Target, the bacterial protein-export chaperone SecB: MSMQSPEGGPPPADSPHLRVIAQYVKELSFRNPMAATSARAADAQPTIDMGVEVKSRPIGDAGDAYEVDLHISVDAKRDDQAMFSVDLTYSGLFQFMNVQQSDVEPLLWIECPRLLFPFSRQILAEITREGGYPPLLINPIDFTPLYWAELREREAKGAPVDFQQPNPFGEPR

Starting nanobody: EVQLVESGGGLVQAGESLRLSCAASGSTSGILRMGWYRQPPGKQREGVAAITIGGAIHYAESVKGRFAISKANAKNTVYLQMNSLRPEDTAVYYCKVQRFLVNYWGQGTQVTVSS

Structure prediction before any mutation:
């Protein structure tokens, strides 16, 4: 039986492909107002409030590259007093190769931040550890529901105008 | 990483209905589209119906008005309701799931429509 996966050969040159050109911390803010007086780690667990946001923008003239920002905010409180806060924007520059236009947005919202997330998770753990706390290791995030929520919000605000619909079967041309 | 389980094929008479199901399991985050293809005897595989993550639907011209695609996101399952079946609908029907940039295919299920 002929398999669809190639055996020992390189992938076809026209396969859809995502390249990570660069990744970097774009912004990092850490505040630790109670460090000197509240640094005891043995007390009751803090309340953690976390926010996650994804933004993107095109880069360059060729129409195939985007910068994606993964923004994670963390506010930790104890007895209604601020313990620490973090605002991290971890970003990547991505190039889409042979990707049809209708797939670009879902990939920007789902795949790109999924690829960035492990690095942002490690940075959050490190900065909280350096702040004198047990390292904050956030759980993996599934970005698919975030994209579903964005689509629902757009639908509630009105109908977009769509002038160019690629083949919904997902086959490249 | 994605496993597909198809069901619902069989032998029916012209004018009858069948409903195909395809459940995706394993690494199912990031499914961008799901759809159905068919390969009639002695012919090339052709697209039948597809639904995207955003809910956009497309049908092949030959099945419009007779077939309906739908999905259950919570179950990662795509359905094809096939009404008013004709002998020319006889084919092996394949489920296709696109996760990110990778396509996964089902093993196929036979649909045979006798006159």
């Amino acid at each position: 039986m002929s398999m669809q996966s190639p055996e020992g050969g390189p992938p076809p040159a026209d396969s859809p492909h995502l390249r990570v050109i660069a990744q970097y911390v774009k912004e990092l803010s850490f505040r630790n107002p109670m460090a000197a007086t509240s640094a005891r780690a043995a007390d009751a667990q803090p309340t953690i409030d976390m926010g996650v946001e994804v933004k993107s923008r095109p880069i360059g003239d060729a129409g195939d590259a985007y910068e994606v920002d993964l923004h994670i905010s963390v506010d930790a409180k104890r007895d209604d007093q601020a313990m620490f806060s973090v605002d991290l924007t971890y970003s990547g520059l991505f190039q889409f190769m042979n990707v049809q236009q209708s797939d670009v947005e879902p990939l920007l919202w789902i795949e790109c931040p999924r690829l960035l997330f492990p690095f942002s998770r490690q940075i959050l753990a490190e900065i909280t550890r350096e702040g004198g706390y047990p390292p904050l290791l956030i759980n993996p995030i599934d970005f698919t529901p975030l994209y579903w929520a964005e689509l629902r919000e757009r639908e509630a605000k009105g109908a977009p105008v769509d002038f160019q619909q690629p083949n919904p079967f997902g086959e490249p041309r | 990483e994605v496993q597909l389980v198809e069901s619902g094929g069989g032998l029916v008479q012209a004018g009858e209905s069948l409903r195909l199901s395809c459940a995706a399991s394993g690494s199912t985050s990031g499914i961008l589209r799901m759809g159905w293809y068919r390969q009639p005897p002695g012919k090339q595989r052709e697209g039948v119906a597809a639904i995207t993550i955003g809910g956009a639907i497309h049908y092949a011209e030959s099945v419009k008005g007779r077939f309906a695609i739908s999905k259950a996101n919570a179950k990662n399952t795509v359905y094809l309701q096939m009404n008013s079946l004709r002998p020319e609908d006889t084919a092996v029907y394949y489920c296709k799931v696109q996760r990110f940039l990778v396509n996964y295919w089902g093993q196929g299920t036979q649909v045979t429509v006798s006159s």

The site centers on two helical stretches of SecB. One offers nonpolar Pro106, Leu107 and Ile110, bordered by Ser102, Asp103, Glu111 and Arg114. The other offers Thr144, Tyr147, Trp148 and Leu151. The nanobody also reaches SecB Pro16, His17 and a loop around Pro168 and Phe169.

All structures and binding outcomes here are predictions, not measurements, and may be mistaken. Residues are numbered sequentially along each chain and belong to the binder unless labelled SecB. Each variant is built on, and compared with, the incumbent, the best design so far.

## Variant 1: positions 30 and 101

Swap in Gly30→His + Leu101→His and the nanobody ends up a far weaker binder in the prediction. In the starting design, the Gly30 backbone hydrogen-bonds to SecB Thr144, while Leu101 nestles among SecB Pro16, His17, Val99 and Leu107. The variant has no reliable placement on the target. Histidine may crowd the first site or be too polar for the second.

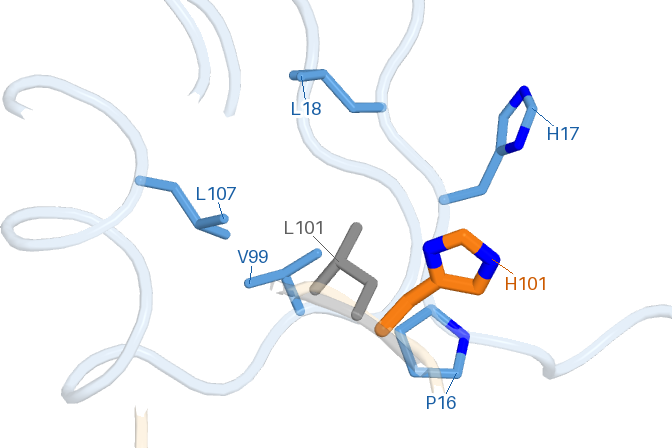
Leu101→His laid onto the earlier pose near SecB Pro16, His17 and Leu107, with the old side chain gray, the new one orange and target residues blue. Only one of the repeated predictions is pictured each time, with dashes for its possible hydrogen bonds; the text goes by what most predictions agree on, which may be fewer bonds.

## Variant 2: positions 32 and 100

Leu32→Ser + Phe100→Ile vs. the incumbent: predicted to be much weaker. Leu32 lies against SecB Asp103, Pro106 and Leu107, and Phe100 against SecB Leu107, Ile110, Glu111 and Arg114. No convincing complex emerges with both replaced. Small, polar serine probably leaves part of this helix's nonpolar face uncovered, though the isoleucine may also contribute.

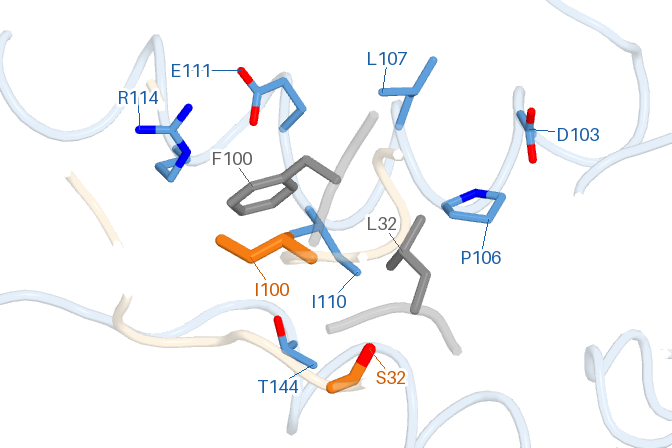
Leu32→Ser and Phe100→Ile beside SecB Pro106, Leu107, Ile110 and Arg114.

## Variant 3: positions 53 and 100

Against the target, the Ile53→Leu + Phe100→Gly variant is predicted to perform worse than the incumbent. Ile53 touches SecB Pro106, Tyr147 and Trp148, bridging the two helices, whereas leucine rests on SecB Thr144 and Tyr147. Glycine gives up most of Phe100's packing, and hydrogen bonds from Arg33 to SecB Ser102 and from Gln98 to SecB Asp103 disappear. A side chain that branches close to the backbone may fit position 53 better.

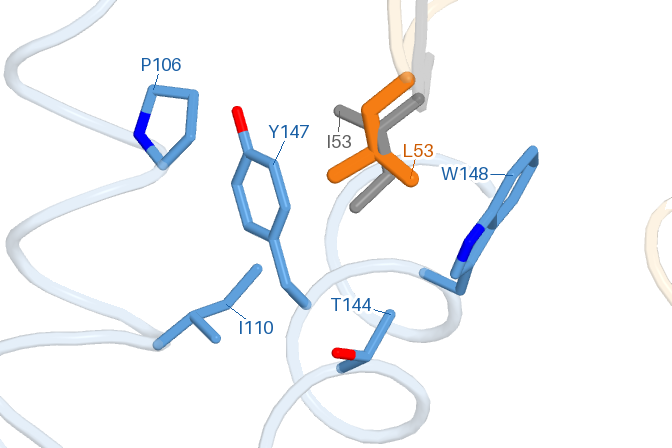
Ile53→Leu among SecB Pro106, Thr144, Tyr147 and Trp148.

## Variant 4: positions 56 and 101

With Ala56→Leu + Leu101→Ala swapped in, modelled binding ends up far weaker. Ala56 only grazes SecB Gln165, while Leu101 fills the patch between SecB Pro16 and Leu107. The variant's position is uncertain, but alanine seems too short to fill that patch. Added bulk at position 56 could be a separate cost.

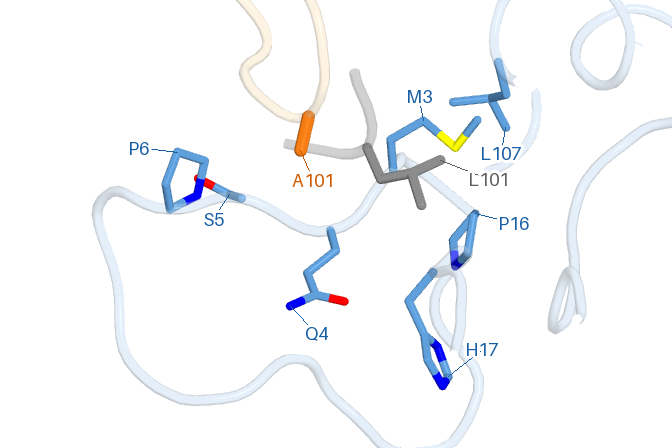
Leu101→Ala near SecB Pro16, His17 and Leu107.

## Variant 5: positions 32, 53 and 58

Leu32→Arg + Ile53→Val + His58→Met vs. the incumbent: far weaker, as computed. Leu32 and Ile53 both meet SecB Pro106, and His58 leans on SecB Pro168 and Phe169. The variant yields no dependable structure. Placing a charged arginine against a largely nonpolar surface is a plausible cause, even with SecB Asp103 nearby, but the changes cannot be separated.

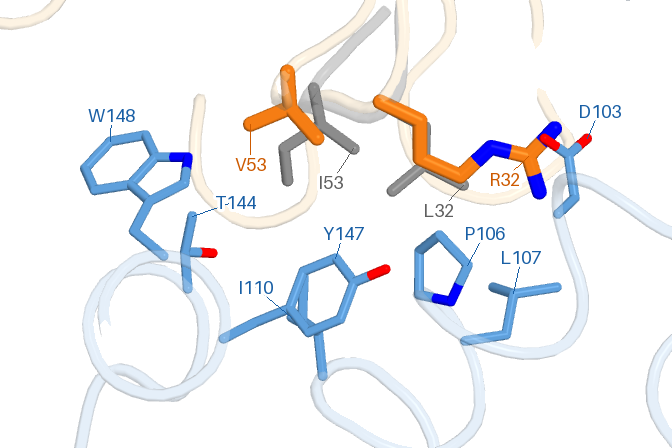
Leu32→Arg and Ile53→Val overlaid on the earlier pose, with SecB Asp103, Pro106 and Tyr147.

## Variant 6: positions 32 and 58

Against SecB, the Leu32→Phe + His58→Tyr variant is expected to perform better than the incumbent, and both changes carry forward. Phe32 meets the same SecB Asp103, Pro106 and Leu107 as leucine, with a broader nonpolar face. Tyr58 keeps SecB Pro168 and trades packing on SecB Phe169 for packing and a hydrogen bond with SecB Gln165.

The nanobody shifts, losing Tyr37's hydrogen bond to the SecB Phe169 backbone and some packing by Phe100 and Leu101. Either new ring, or both, may outweigh those losses.

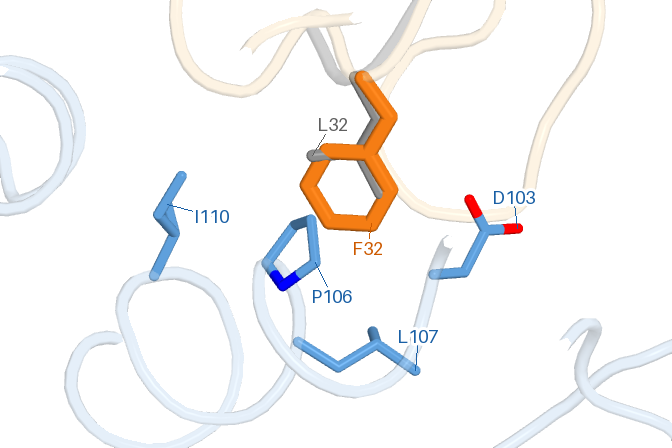
Leu32→Phe against SecB Asp103, Pro106, Leu107 and Ile110.

## Variant 7: positions 53 and 54

Swap in Ile53→Val + Gly54→Gln and the design ends up a stronger predicted binder, becoming the incumbent. Valine gives up packing on SecB Trp148 but keeps the backbone hydrogen bond to it, and still bridges SecB Pro106 and Tyr147. Where Gly54 merely brushes SecB Leu151, glutamine lies along SecB Tyr147, Leu151 and Phe163 and hydrogen-bonds to that tyrosine.

This added reach is the likelier source of the gain, which comes despite Ser29 and Gly30 losing their hydrogen bonds around SecB Asp142 and Thr144.

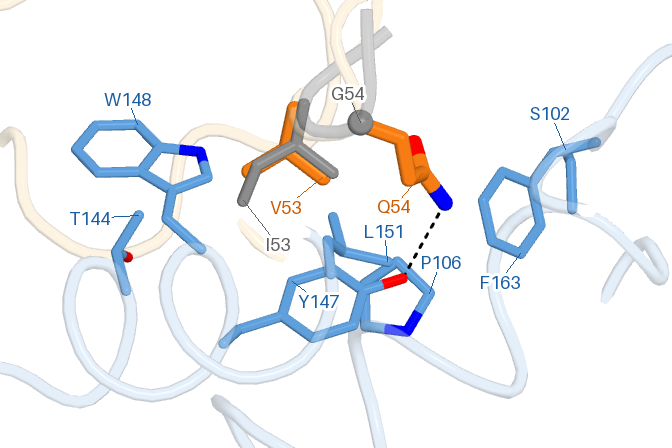
Ile53→Val and Gly54→Gln with SecB Pro106, Tyr147, Leu151 and Phe163.

## Variant 8: positions 32, 33 and 54

Phe32→Leu + Arg33→Asn + Gln54→Tyr vs. the incumbent: much weaker in the model. Arg33 forms a salt bridge with SecB Asp103 and a hydrogen bond with SecB Ser102, and asparagine has neither its charge nor its length. Phe32's ring and Gln54's amide go too. Without a trustworthy complex, the loss cannot be assigned to one change.

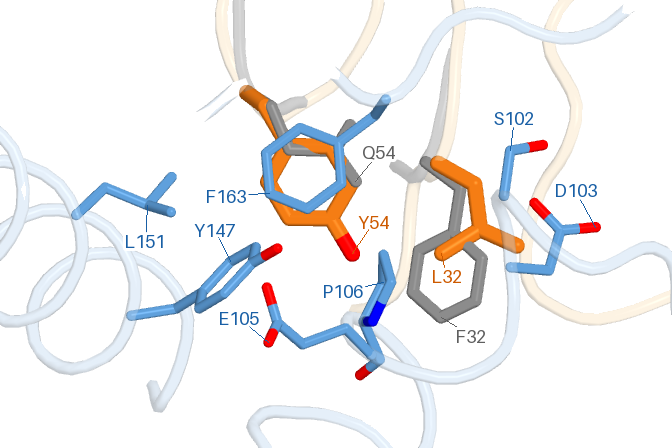
Gln54→Tyr and Phe32→Leu set on the earlier pose, near SecB Pro106, Tyr147 and Phe163.

## Variant 9: positions 29 and 100

Against the target, the Ser29→Asp + Phe100→Gly variant is predicted to perform on par with the incumbent, which stays. Ser29 grazes SecB Asp142, and aspartate only skims that residue and SecB Arg114. Glycine surrenders Phe100's packing on SecB Ile110, Glu111 and Arg114, and Leu101 loses touch with SecB Asp103. The ring at position 100 appears dispensable here, a reminder that a visible contact need not add much.

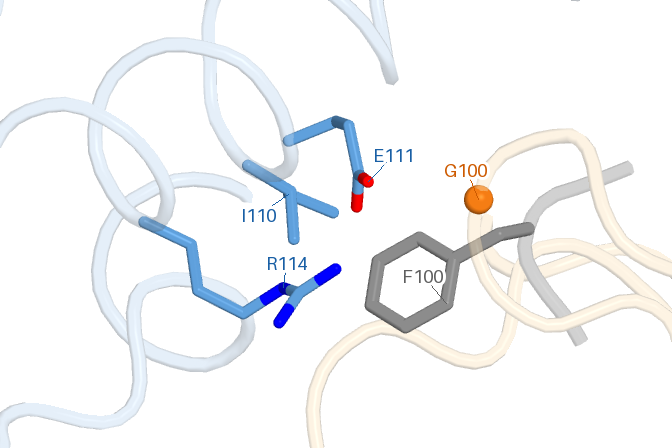
Phe100→Gly beside SecB Ile110, Glu111 and Arg114.

## Variant 10: positions 33 and 100

Bring in Arg33→Thr + Phe100→Tyr and predicted binding ends up far weaker. The nanobody no longer finds a clear placement. Threonine cannot reproduce the salt bridge to SecB Asp103, while tyrosine adds a hydroxyl to the ring beside SecB Ile110 and Glu111. Together with variant 8, this suggests that Arg33 matters, although neither variant changes it alone.

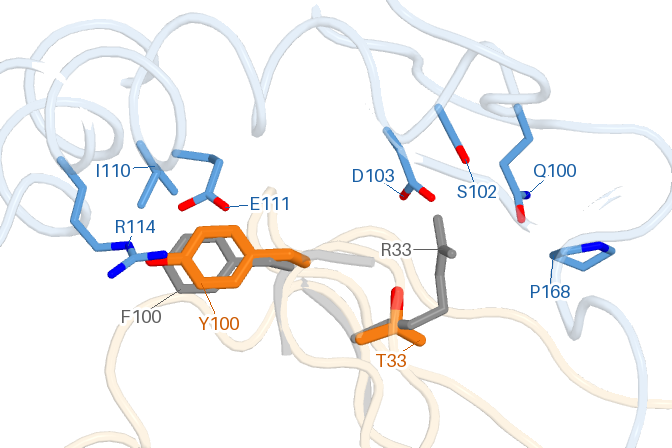
Phe100→Tyr and Arg33→Thr superimposed on the earlier pose, with SecB Ser102, Asp103, Glu111 and Arg114.

## Variant 11: positions 54 and 100

Gln54→Ser + Phe100→Trp vs. the incumbent: computed to be much weaker. How this variant would sit is unclear. Serine is probably too short to match glutamine's contacts with SecB Tyr147, Leu151 and Phe163, and tryptophan may be too large for phenylalanine's place by SecB Ile110 and Arg114.

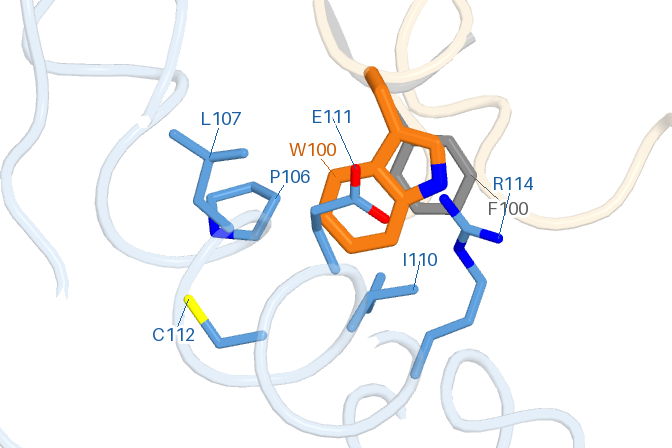
Phe100→Trp laid onto the earlier pose beside SecB Ile110, Glu111 and Arg114.

## Variant 12: positions 32 and 96

Against SecB, the Phe32→Gly + Lys96→Asp variant performs far worse than the incumbent in the prediction. No credible complex results. Glycine removes the ring covering SecB Asp103, Pro106, Leu107 and Ile110. Aspartate reverses Lys96's charge and cannot donate its hydrogen bond to the SecB Phe169 backbone. Either loss could be responsible.

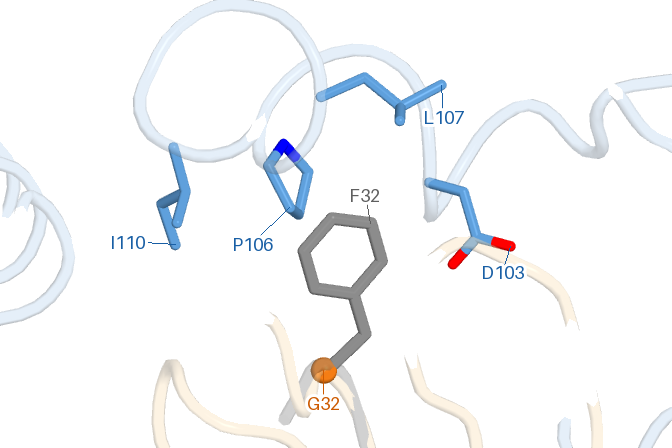
Phe32→Gly overlaid on the earlier pose against SecB Pro106, Leu107 and Ile110.

## Variant 13: positions 30 and 58

Swap in Gly30→Tyr + Tyr58→Trp and the nanobody is expected to end up a much weaker binder. Gly30 hardly meets the target, whereas tyrosine presses against SecB Pro106, Ile110, Thr144, Tyr147 and Trp148. Trp58 lies along SecB Pro166 to Pro168 but lacks Tyr58's hydrogen bond, which in the incumbent goes to the SecB Phe163 backbone.

The nanobody also moves. Arg33 loses SecB Ser102 and picks up SecB Pro168 and Phe169, while Val53 loses SecB Pro106 and its bond to SecB Trp148. The new bulk seems to make contacts by displacing more useful ones.

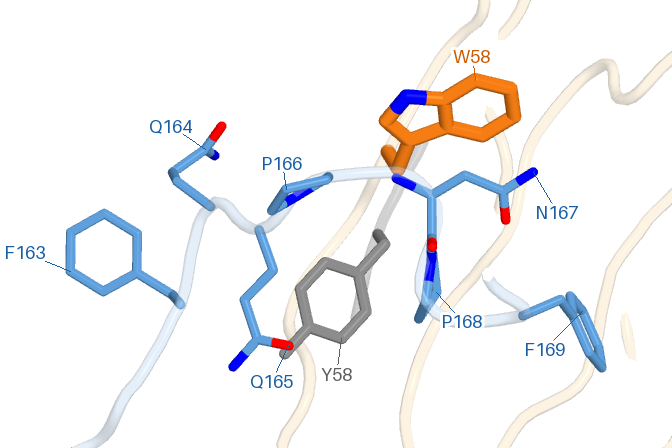
Tyr58→Trp along the SecB loop from Phe163 to Phe169.

## Variant 14: positions 28, 29 and 100

Thr28→Ile + Ser29→Asp + Phe100→Gly vs. the incumbent: predicted to be stronger, so all three changes carry forward. As in variant 9, Asp29 skims SecB Arg114 and Asp142, and Gly100 retains only a light touch on SecB Glu111. Thr28→Ile is the sole difference from that variant, so it appears to tip the balance. The contacts do not explain why, since neither residue at position 28 steadily touches SecB.

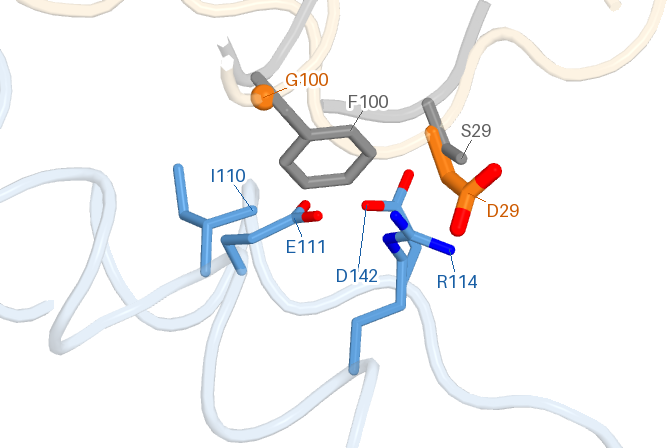
Phe100→Gly and Ser29→Asp near SecB Glu111, Arg114 and Asp142.

## Variant 15: positions 53 and 54

Against the target, the Val53→Ser + Gln54→Ile variant is modelled as performing far worse than the incumbent. Its bound arrangement is unresolved. Serine puts a hydroxyl where valine packs between SecB Pro106 and Tyr147, and isoleucine's side chain cannot hydrogen-bond to that tyrosine. The site seems to prefer nonpolar at 53 and polar at 54, the order this variant reverses.

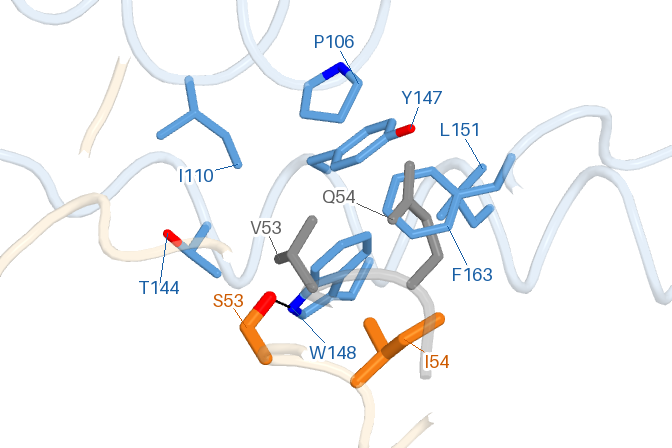
Val53→Ser and Gln54→Ile among SecB Pro106, Tyr147, Leu151 and Phe163.

## Variant 16: positions 30, 32 and 101

With Gly30→Leu + Phe32→Leu + Leu101→Tyr swapped in, computed binding ends up far weaker. No clear binding mode remains. Leucine at 32 is tolerated in the starting design, so crowding elsewhere is a reasonable suspect. Leu30 adds bulk near SecB Ile110 and Thr144, and tyrosine may overfill Leu101's niche among SecB Pro16, Val99 and Leu107.

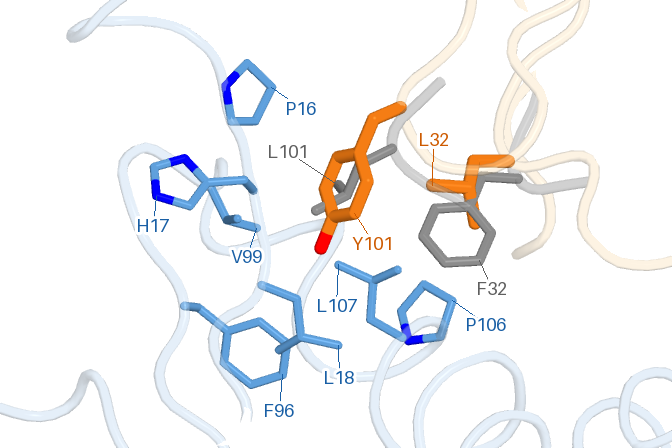
Leu101→Tyr and Phe32→Leu with SecB Pro16, Val99, Pro106 and Leu107.

## Variant 17: positions 53, 99 and 102

Val53→Trp + Arg99→Leu + Val102→Met vs. the incumbent: much weaker, by prediction. The variant cannot be placed with confidence. Replacing Arg99 should ease repulsion from SecB Arg114, and Val102 has no lasting target contact. Suspicion therefore falls on tryptophan, which is probably too large for valine's space between SecB Pro106 and Tyr147.

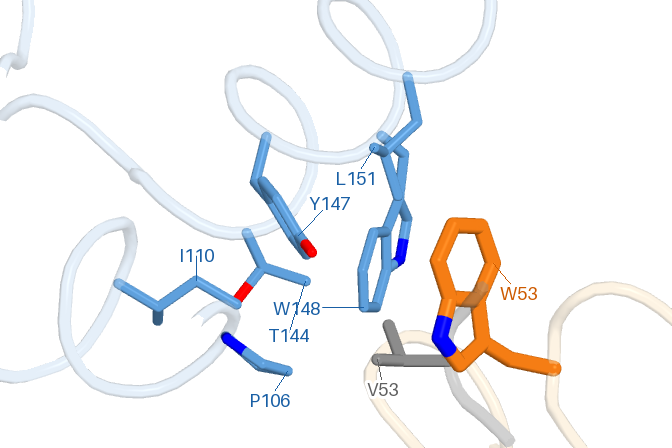
Val53→Trp beside SecB Pro106, Tyr147 and Trp148.

## The resulting design

The best design is variant 14, predicted to bind far better than the starting nanobody, with a confidently modelled interface. It carries Thr28→Ile + Ser29→Asp + Leu32→Phe + Ile53→Val + Gly54→Gln + His58→Tyr + Phe100→Gly.

Final sequence: EVQLVESGGGLVQAGESLRLSCAASGSIDGIFRMGWYRQPPGKQREGVAAITVQGAIYYAESVKGRFAISKANAKNTVYLQMNSLRPEDTAVYYCKVQRGLVNYWGQGTQVTVSS

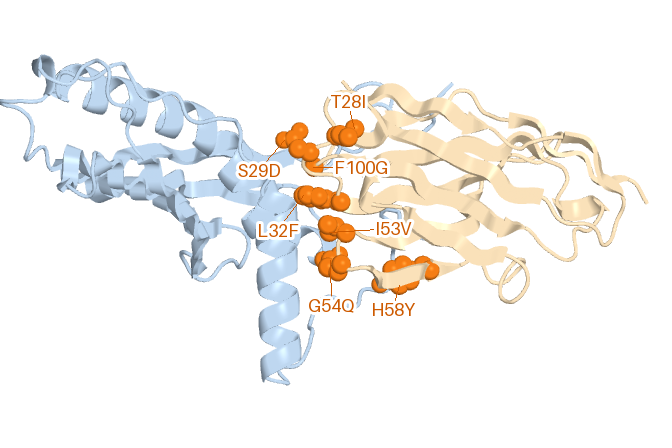
The final complex, with SecB pale blue, the nanobody pale orange and side chains that differ from the start as orange spheres.

## What SecB wants from a binder

Because the changes come in groups, preferences at single positions are inferences. The predictions favor well-fitted nonpolar side chains around SecB Pro106 and Leu107: phenylalanine at 32, a compact branched residue such as valine at 53, and leucine at 101. Around these, they favor polar groups with enough reach: Arg33 for SecB Ser102 and Asp103, Gln54 for SecB Tyr147, and Tyr58 for the loop around SecB Gln165. Position 100 can do without a ring, and isoleucine at 28 appears helpful alongside Asp29 and Gly100.

The predictions disfavor designs that remove Arg33, make position 32 small or charged, put serine or tryptophan at 53, or replace Gln54 or Leu101. They also argue against bulk at position 30, even where it adds contact with the target.